Researcher: A helix-borne phenylalanine, flanked by lysines, marks the site on our target, a DUF3347 domain-containing protein from Bacteriovoracales.

The target is: MDHSKMDHSKMDHSKMKHGKMDKMSKKGGRKSLSEGTKKSVVNALEANEELHNSFFKYDGKKVEAAAKKLKEAIDGIEDSEVSKLLKFSKAKLGQIKASNSRDDNNQNYHLVSMALIHVVNTYDVGEKYNAYSCPMVKKKWVQNSKKMAKVHNPYAPNMPHCGSKDTNH

The starting 71-residue minibinder is: DESEQLARDMREFLIELMKDLAREIEEADDREEAEREARDEIDDLLTFVPPSLRDEIRRAFRRMLRELRRR

Here is the predicted structure of the unmutated complex.
Amino acid sequence: MDHSKMDHSKMDHSKMKHGKMDKMSKKGGRKSLSEGTKKSVVNALEANEELHNSFFKYDGKKVEAAAKKLKEAIDGIEDSEVSKLLKFSKAKLGQIKASNSRDDNNQNYHLVSMALIHVVNTYDVGEKYNAYSCPMVKKKWVQNSKKMAKVHNPYAPNMPHCGSKDTNH
Amino acid sequence: DESEQLARDMREFLIELMKDLAREIEEADDREEAEREARDEIDDLLTFVPPSLRDEIRRAFRRMLRELRRR
Repeated sequence: MDHSKMDHSKMDHSKMKHGKMDKMSKKGGRKSLSEGTKKSVVNALEANEELHNSFFKYDGKKVEAAAKKLKEAIDGIEDSEVSKLLKFSKAKLGQIKASNSRDDNNQNYHLVSMALIHVVNTYDVGEKYNAYSCPMVKKKWVQNSKKMAKVHNPYAPNMPHCGSKDTNH
Repeated sequence: DESEQLARDMREFLIELMKDLAREIEEADDREEAEREARDEIDDLLTFVPPSLRDEIRRAFRRMLRELRRR
């Protein structure tokens, strides 16, 4: 019983054939995801770009709103393994509030970011996203390296370029 | 080496997670329920951890709970 919903009109299987095991092949040492799961994870990483960005001209209401968008994007991820990995992150995103201090929101975002780093390092989500860290603040984040060539540290607004790129996807 | 880095990153994540869970347990109204929820979260994430690391993380979690009970 073959899947005919590999999307659509144009099947890369050509059809899907049935080289289904080829979809599970690693690329660059990372696990493959189904096309639908990859789209939903990339959608979550795009929502994370907005949240990352909201820390620079820090406005707690914008930070909270972007955190909600990321939480909703994670809800849209259909793969049970990735969803389980990010379950804790959804809880922490719900704790990012305009009423919190920036330090509390930084810490919650750091915990979210560590889970996202595991995702981008384990699964092939493309080559736009890399892990970053700063030893001064001892926190990590995910950044779109194609849009932002320089380090953009969301935790240290006085030193926004403090840190280093830890991966090269 | 990427495999080693991934394991080190997951270990670091679980350690930070346990620190956060300890604060949640200390602040909880129902401490037994909070400990149970924390255990469930750790167990979920241990499915992503190599077997060689699982016992280490379980021992660290039990030690954390013991220290919380003693303050």

Modeller: Every structure here is computed, and effects on binding are read from those modelled interfaces rather than measured.

Researcher: The first step makes D44E and L45V in binder helix 2, where D44 salt-bridges target K87 and L45 rests on target L85. What happens?

Modeller: The pair is predicted to be strongly deleterious. No reliable pose emerges, and neither mutation can be singled out.

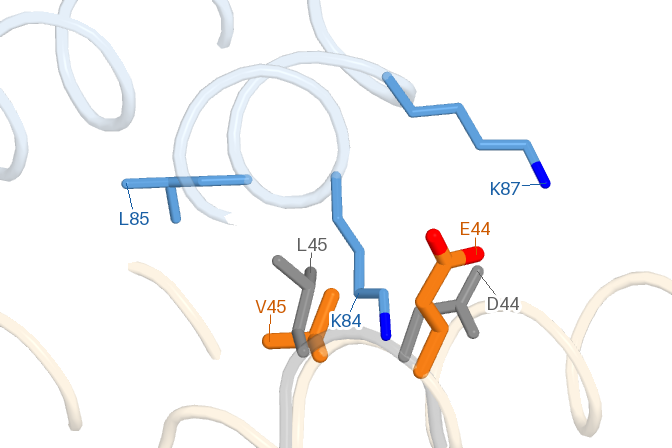
D44E and L45V overlaid on the parent pose, with old side chains gray, new ones orange, and target K84, L85 and K87 blue. Throughout, dashed lines are the polar contacts of just the one model drawn; a bond that most other predictions lack is treated as absent in the text.

Researcher: What about R39K with F48S? Binder R39 has no steady partner, while F48 lies against target E81, K84 and L85.

Modeller: This underperforms badly in silico. K39 has no steady partner either, and S48 keeps only L85, suggesting that serine covers too little surface.

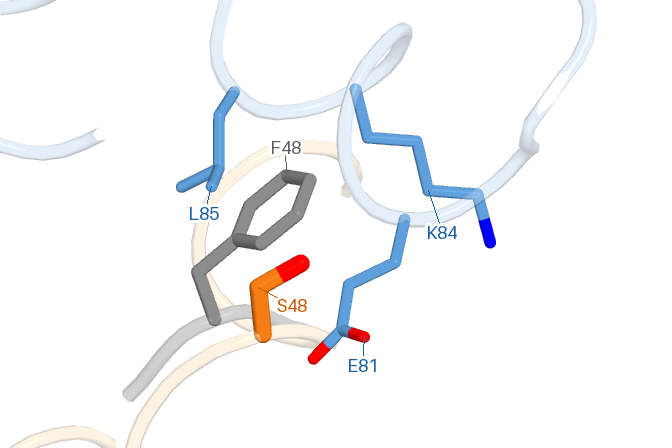
F48S by target E81, K84 and L85, with the parent overlaid on the new pose.

Researcher: In helix 1, L6 touches target N121 and E16 touches target M114. How do L6W and E16D fare?

Modeller: They fall far below the parent in silico. With the pose uncertain, the cause stays open.

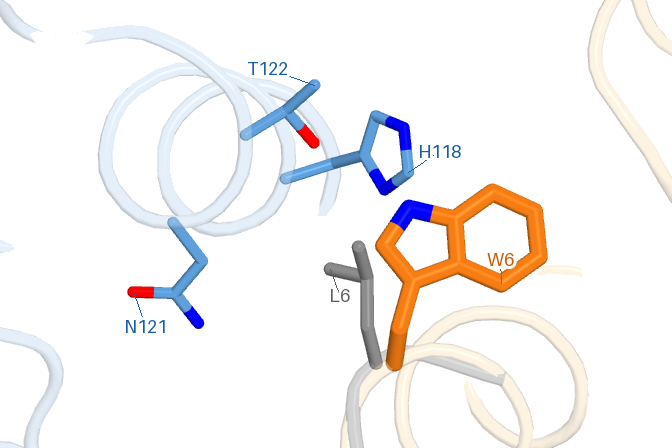
L6W overlaid on the parent pose near target H118, N121 and T122.

Researcher: Suppose E16D comes with T47F, whose threonine only grazes target K84?

Modeller: That is predicted to be deleterious. The binder sits differently, with D16 skimming target K84 and L85 and F47 against target P135, perhaps a poor exchange for the original fit.

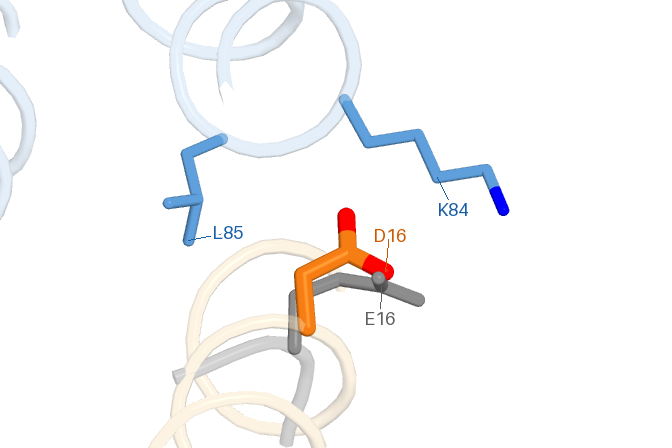
E16D by target K84 and L85, with the parent overlaid on the new pose.

Researcher: L17W and L45V replace leucines that contact target F88 and L85, respectively. The result?

Modeller: A large predicted loss, with no dependable pose. Tryptophan may crowd F88, or valine may fall short of L85.

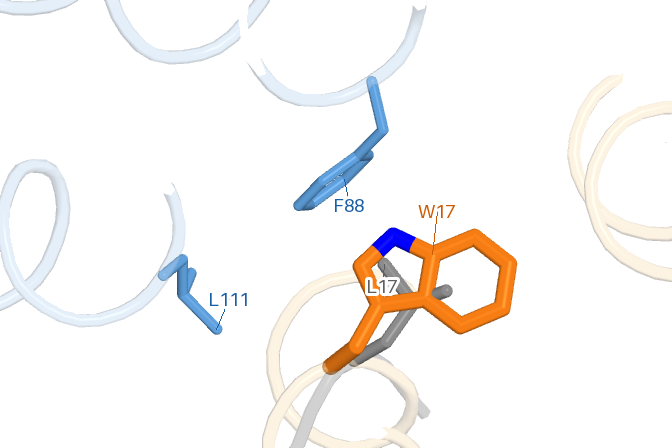
L17W overlaid on the parent pose near target F88 and L111.

Researcher: And D9Y with F13W? D9 pairs with target K140, and F13 nestles among target F88, M114 and A115.

Modeller: The variant heavily underperforms in silico and cannot be placed reliably. The larger ring may not fit at 13, though D9Y could contribute.

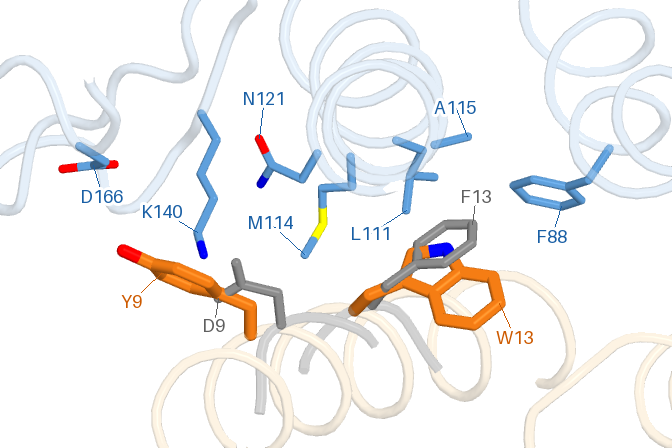
F13W and D9Y overlaid on the parent pose near target F88, M114, A115 and K140.

Researcher: F13I and E16T change two residues that share target M114. What follows?

Modeller: The prediction is strongly deleterious, and the pose is unresolved. Both replacements are beta-branched, which could weaken the helix or its packing.

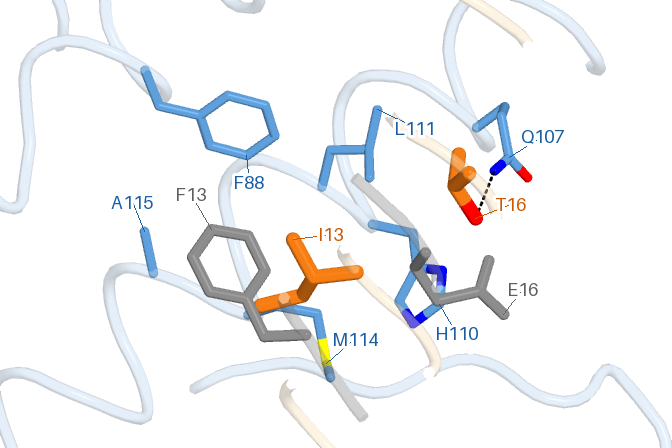
F13I and E16T with target F88, H110, M114 and A115.

Researcher: What does F48G do alone, removing the ring from target E81, K84 and L85?

Modeller: It ranks far below the parent, without a trustworthy pose. That ring probably anchors helix 2.

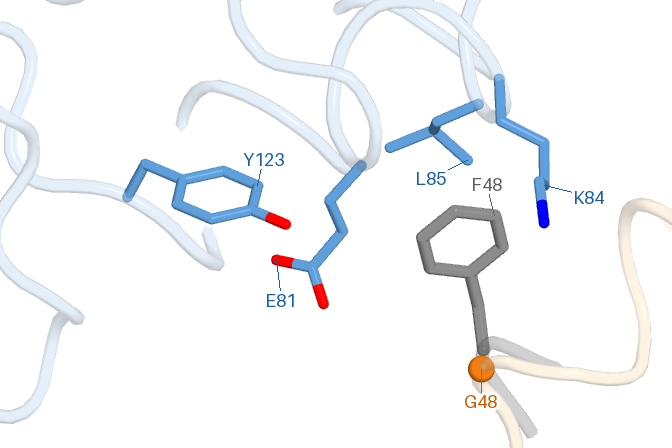
F48G overlaid on the parent pose near target E81, K84 and L85.

Researcher: And D44G, at the salt bridge to target K87?

Modeller: It is predicted to be severely deleterious, leaving no clear placement. Lost charge or a looser helix might explain it, although the earlier D44E pair keeps the charge and also suffers.

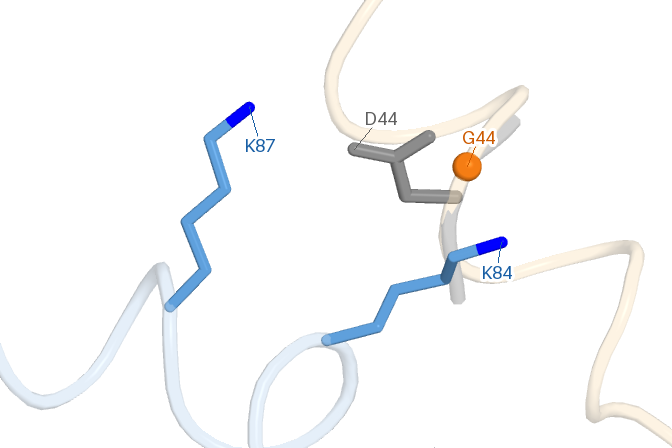
D44G overlaid on the parent pose near target K84 and K87.

Researcher: F48Y adds a hydroxyl to the ring lying on target E81, K84 and L85. How does it compare?

Modeller: It underperforms by a wide margin in silico, and its pose is uncertain. Alongside serine and glycine, this suggests that the position needs both bulk and a nonpolar tip.

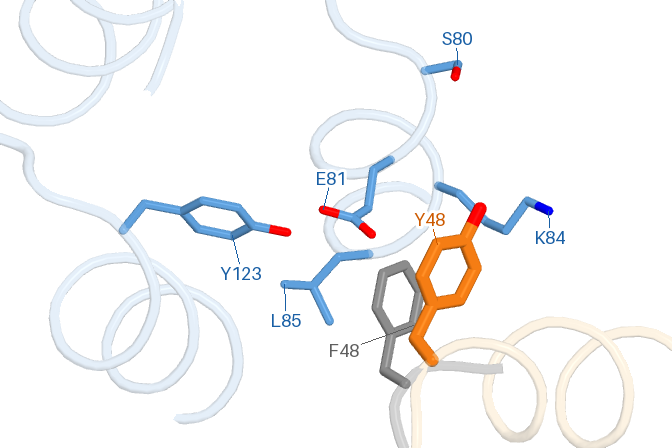
F48Y overlaid on the parent pose near target E81, K84, L85 and Y123.

Researcher: Next come E12Q and L45I. E12 touches target M114 and salt-bridges K140, while L45 meets target L85.

Modeller: Together they are predicted to be highly deleterious. No convincing complex forms, possibly through lost charge pairing, altered branching or both.

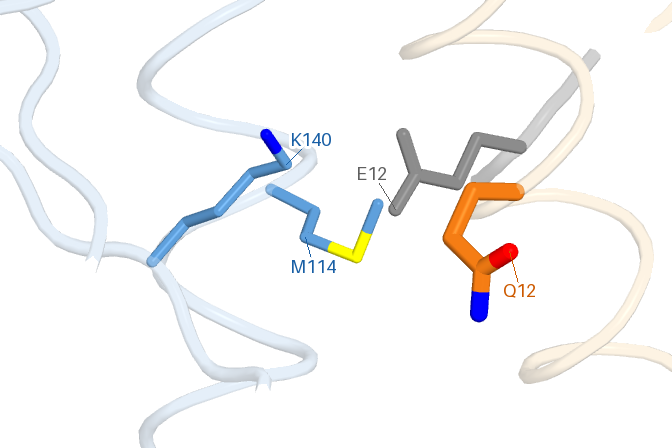
E12Q with target M114 and K140.

Researcher: What if E16G removes the side chain resting on target M114?

Modeller: Predicted binding drops sharply, with no settled pose. Glycine probably costs both packing and helix stability.

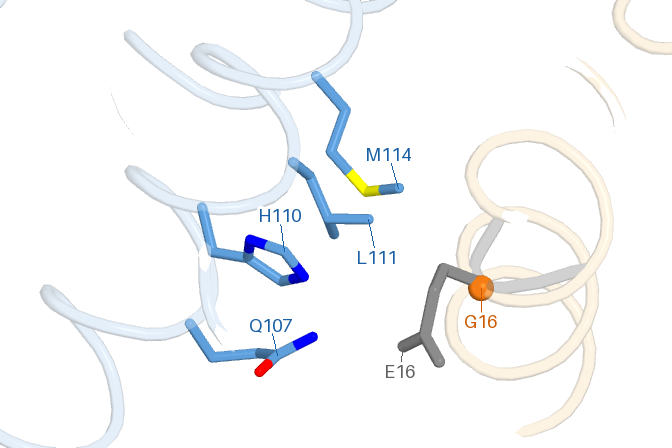
E16G overlaid on the parent pose near target H110, L111 and M114.

Researcher: How about E12H with E16R, replacing both glutamates on target M114, including the partner of target K140?

Modeller: This greatly underperforms in silico and gives no reliable placement. Removing acids and adding a base may suit this lysine-rich site poorly.

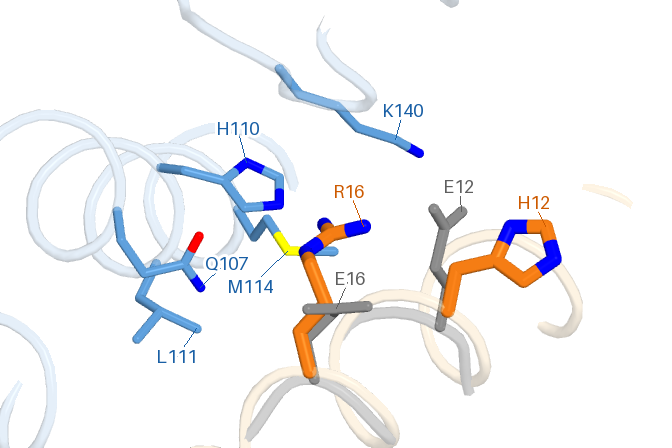
E16R and E12H overlaid on the parent pose near target H110, M114 and K140.

Researcher: The parent is still the starting design, then. What does T47E do, where threonine brushes target K84?

Modeller: It is predicted to be strongly beneficial and joins the parent. E47 lies along K84 and forms a salt bridge with it, which apparently outweighs the like charge of nearby target E81.

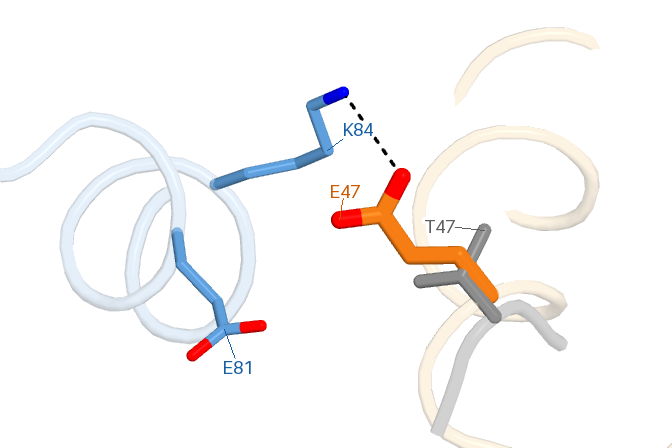
T47E with target E81 and K84.

Researcher: And R23K, at a helix 1 position without a steady target contact?

Modeller: It is predicted to be neutral, so R23 stays. Lysine finds no lasting partner either, probably explaining the similar result.

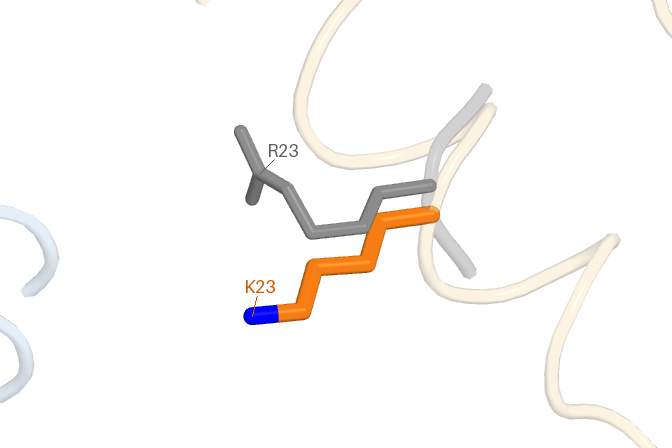
R23K, with no target residue close enough to draw.

Researcher: D9H and E24Q replace acids that salt-bridge target K140 and K92, respectively. What is the effect?

Modeller: The pair outperforms the parent in silico, and both carry forward. H9 hydrogen-bonds to the target's M114 backbone and packs against M114, I117 and H118. Q24 only skims target K92 and Q95, and binder E16 loses its M114 contact. The histidine's fit may repay those losses, but neither mutation is tested alone.

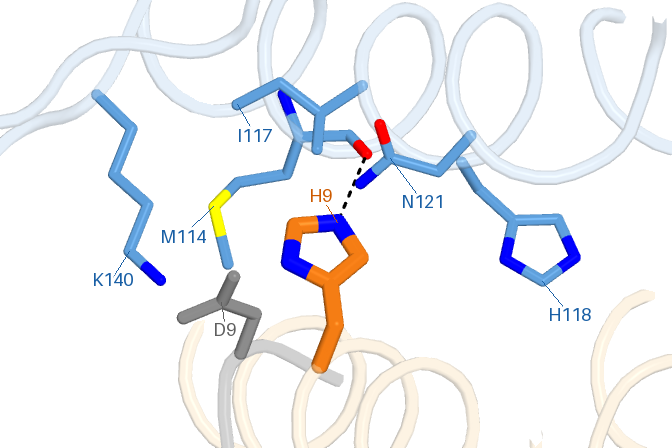
D9H with target M114, I117, H118, N121 and K140.

Researcher: What of E2R with L17V? In this parent, E2 leans on target K27 and L17 on target F88.

Modeller: They are predicted to be beneficial, and both are kept. R2 hydrogen-bonds to the backbone of target N121, V17 retains F88, and binder D20 gains packing against target F88 and K92. The new bond could help, as could room left by the smaller valine; their shares cannot be separated.

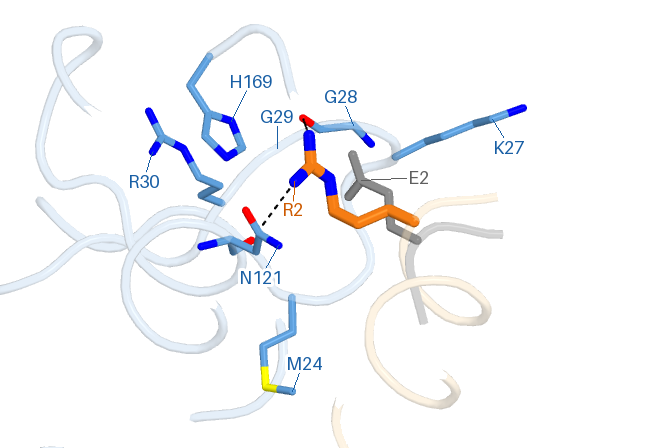
E2R with target K27, G29, R30, N121 and H169.

Researcher: Which design comes out best overall?

Modeller: The one carrying E2R, D9H, L17V, E24Q and T47E. It far outperforms the start in silico, with a confidently predicted interface.

Its sequence is: DRSEQLARHMREFLIEVMKDLARQIEEADDREEAEREARDEIDDLLEFVPPSLRDEIRRAFRRMLRELRRR

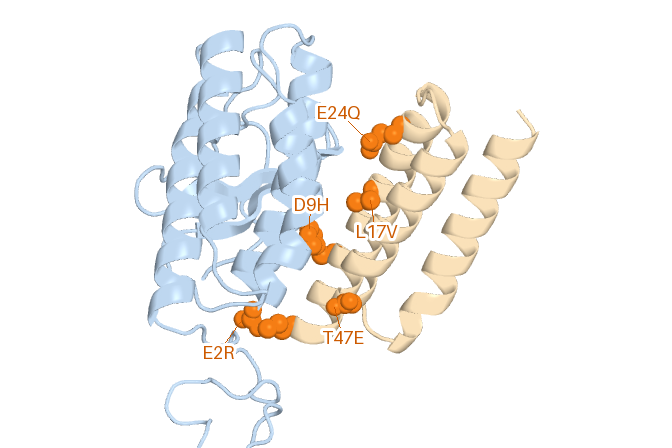
The final complex, with the target pale blue, the binder pale orange and side chains that differ from the start as orange spheres.

Researcher: So what does this target want from a binder?

Modeller: The predictions favor two helices presenting a closely fitted nonpolar center. Binder F13 covers target F88, M114 and A115, a modest aliphatic residue at 17 also meets F88, and binder L45 and F48 cover target L85. Phenylalanine at 48 has particularly direct support, since even tyrosine loses heavily.

Around that center, they favor acids facing lysines: binder E12, D20, D44 and E47 pair with target K140, K92, K87 and K84, respectively. E47 is the only gain traced to a single mutation. Some salt bridges appear expendable, since those at 9 and 24 disappear in a beneficial step. Binder H9 and R2 supply hydrogen bonds to the target backbone, though each arrives with another mutation, and binder E16 contacts target H110 and M114 in the final model.

The predictions disfavor glycine at 16, 44 or 48. With less certainty, because the mutations come in pairs, they also argue against tryptophan at 6, 13 or 17, beta-branched residues at 13 or 45, and other replacements for the glutamates at 12 and 16.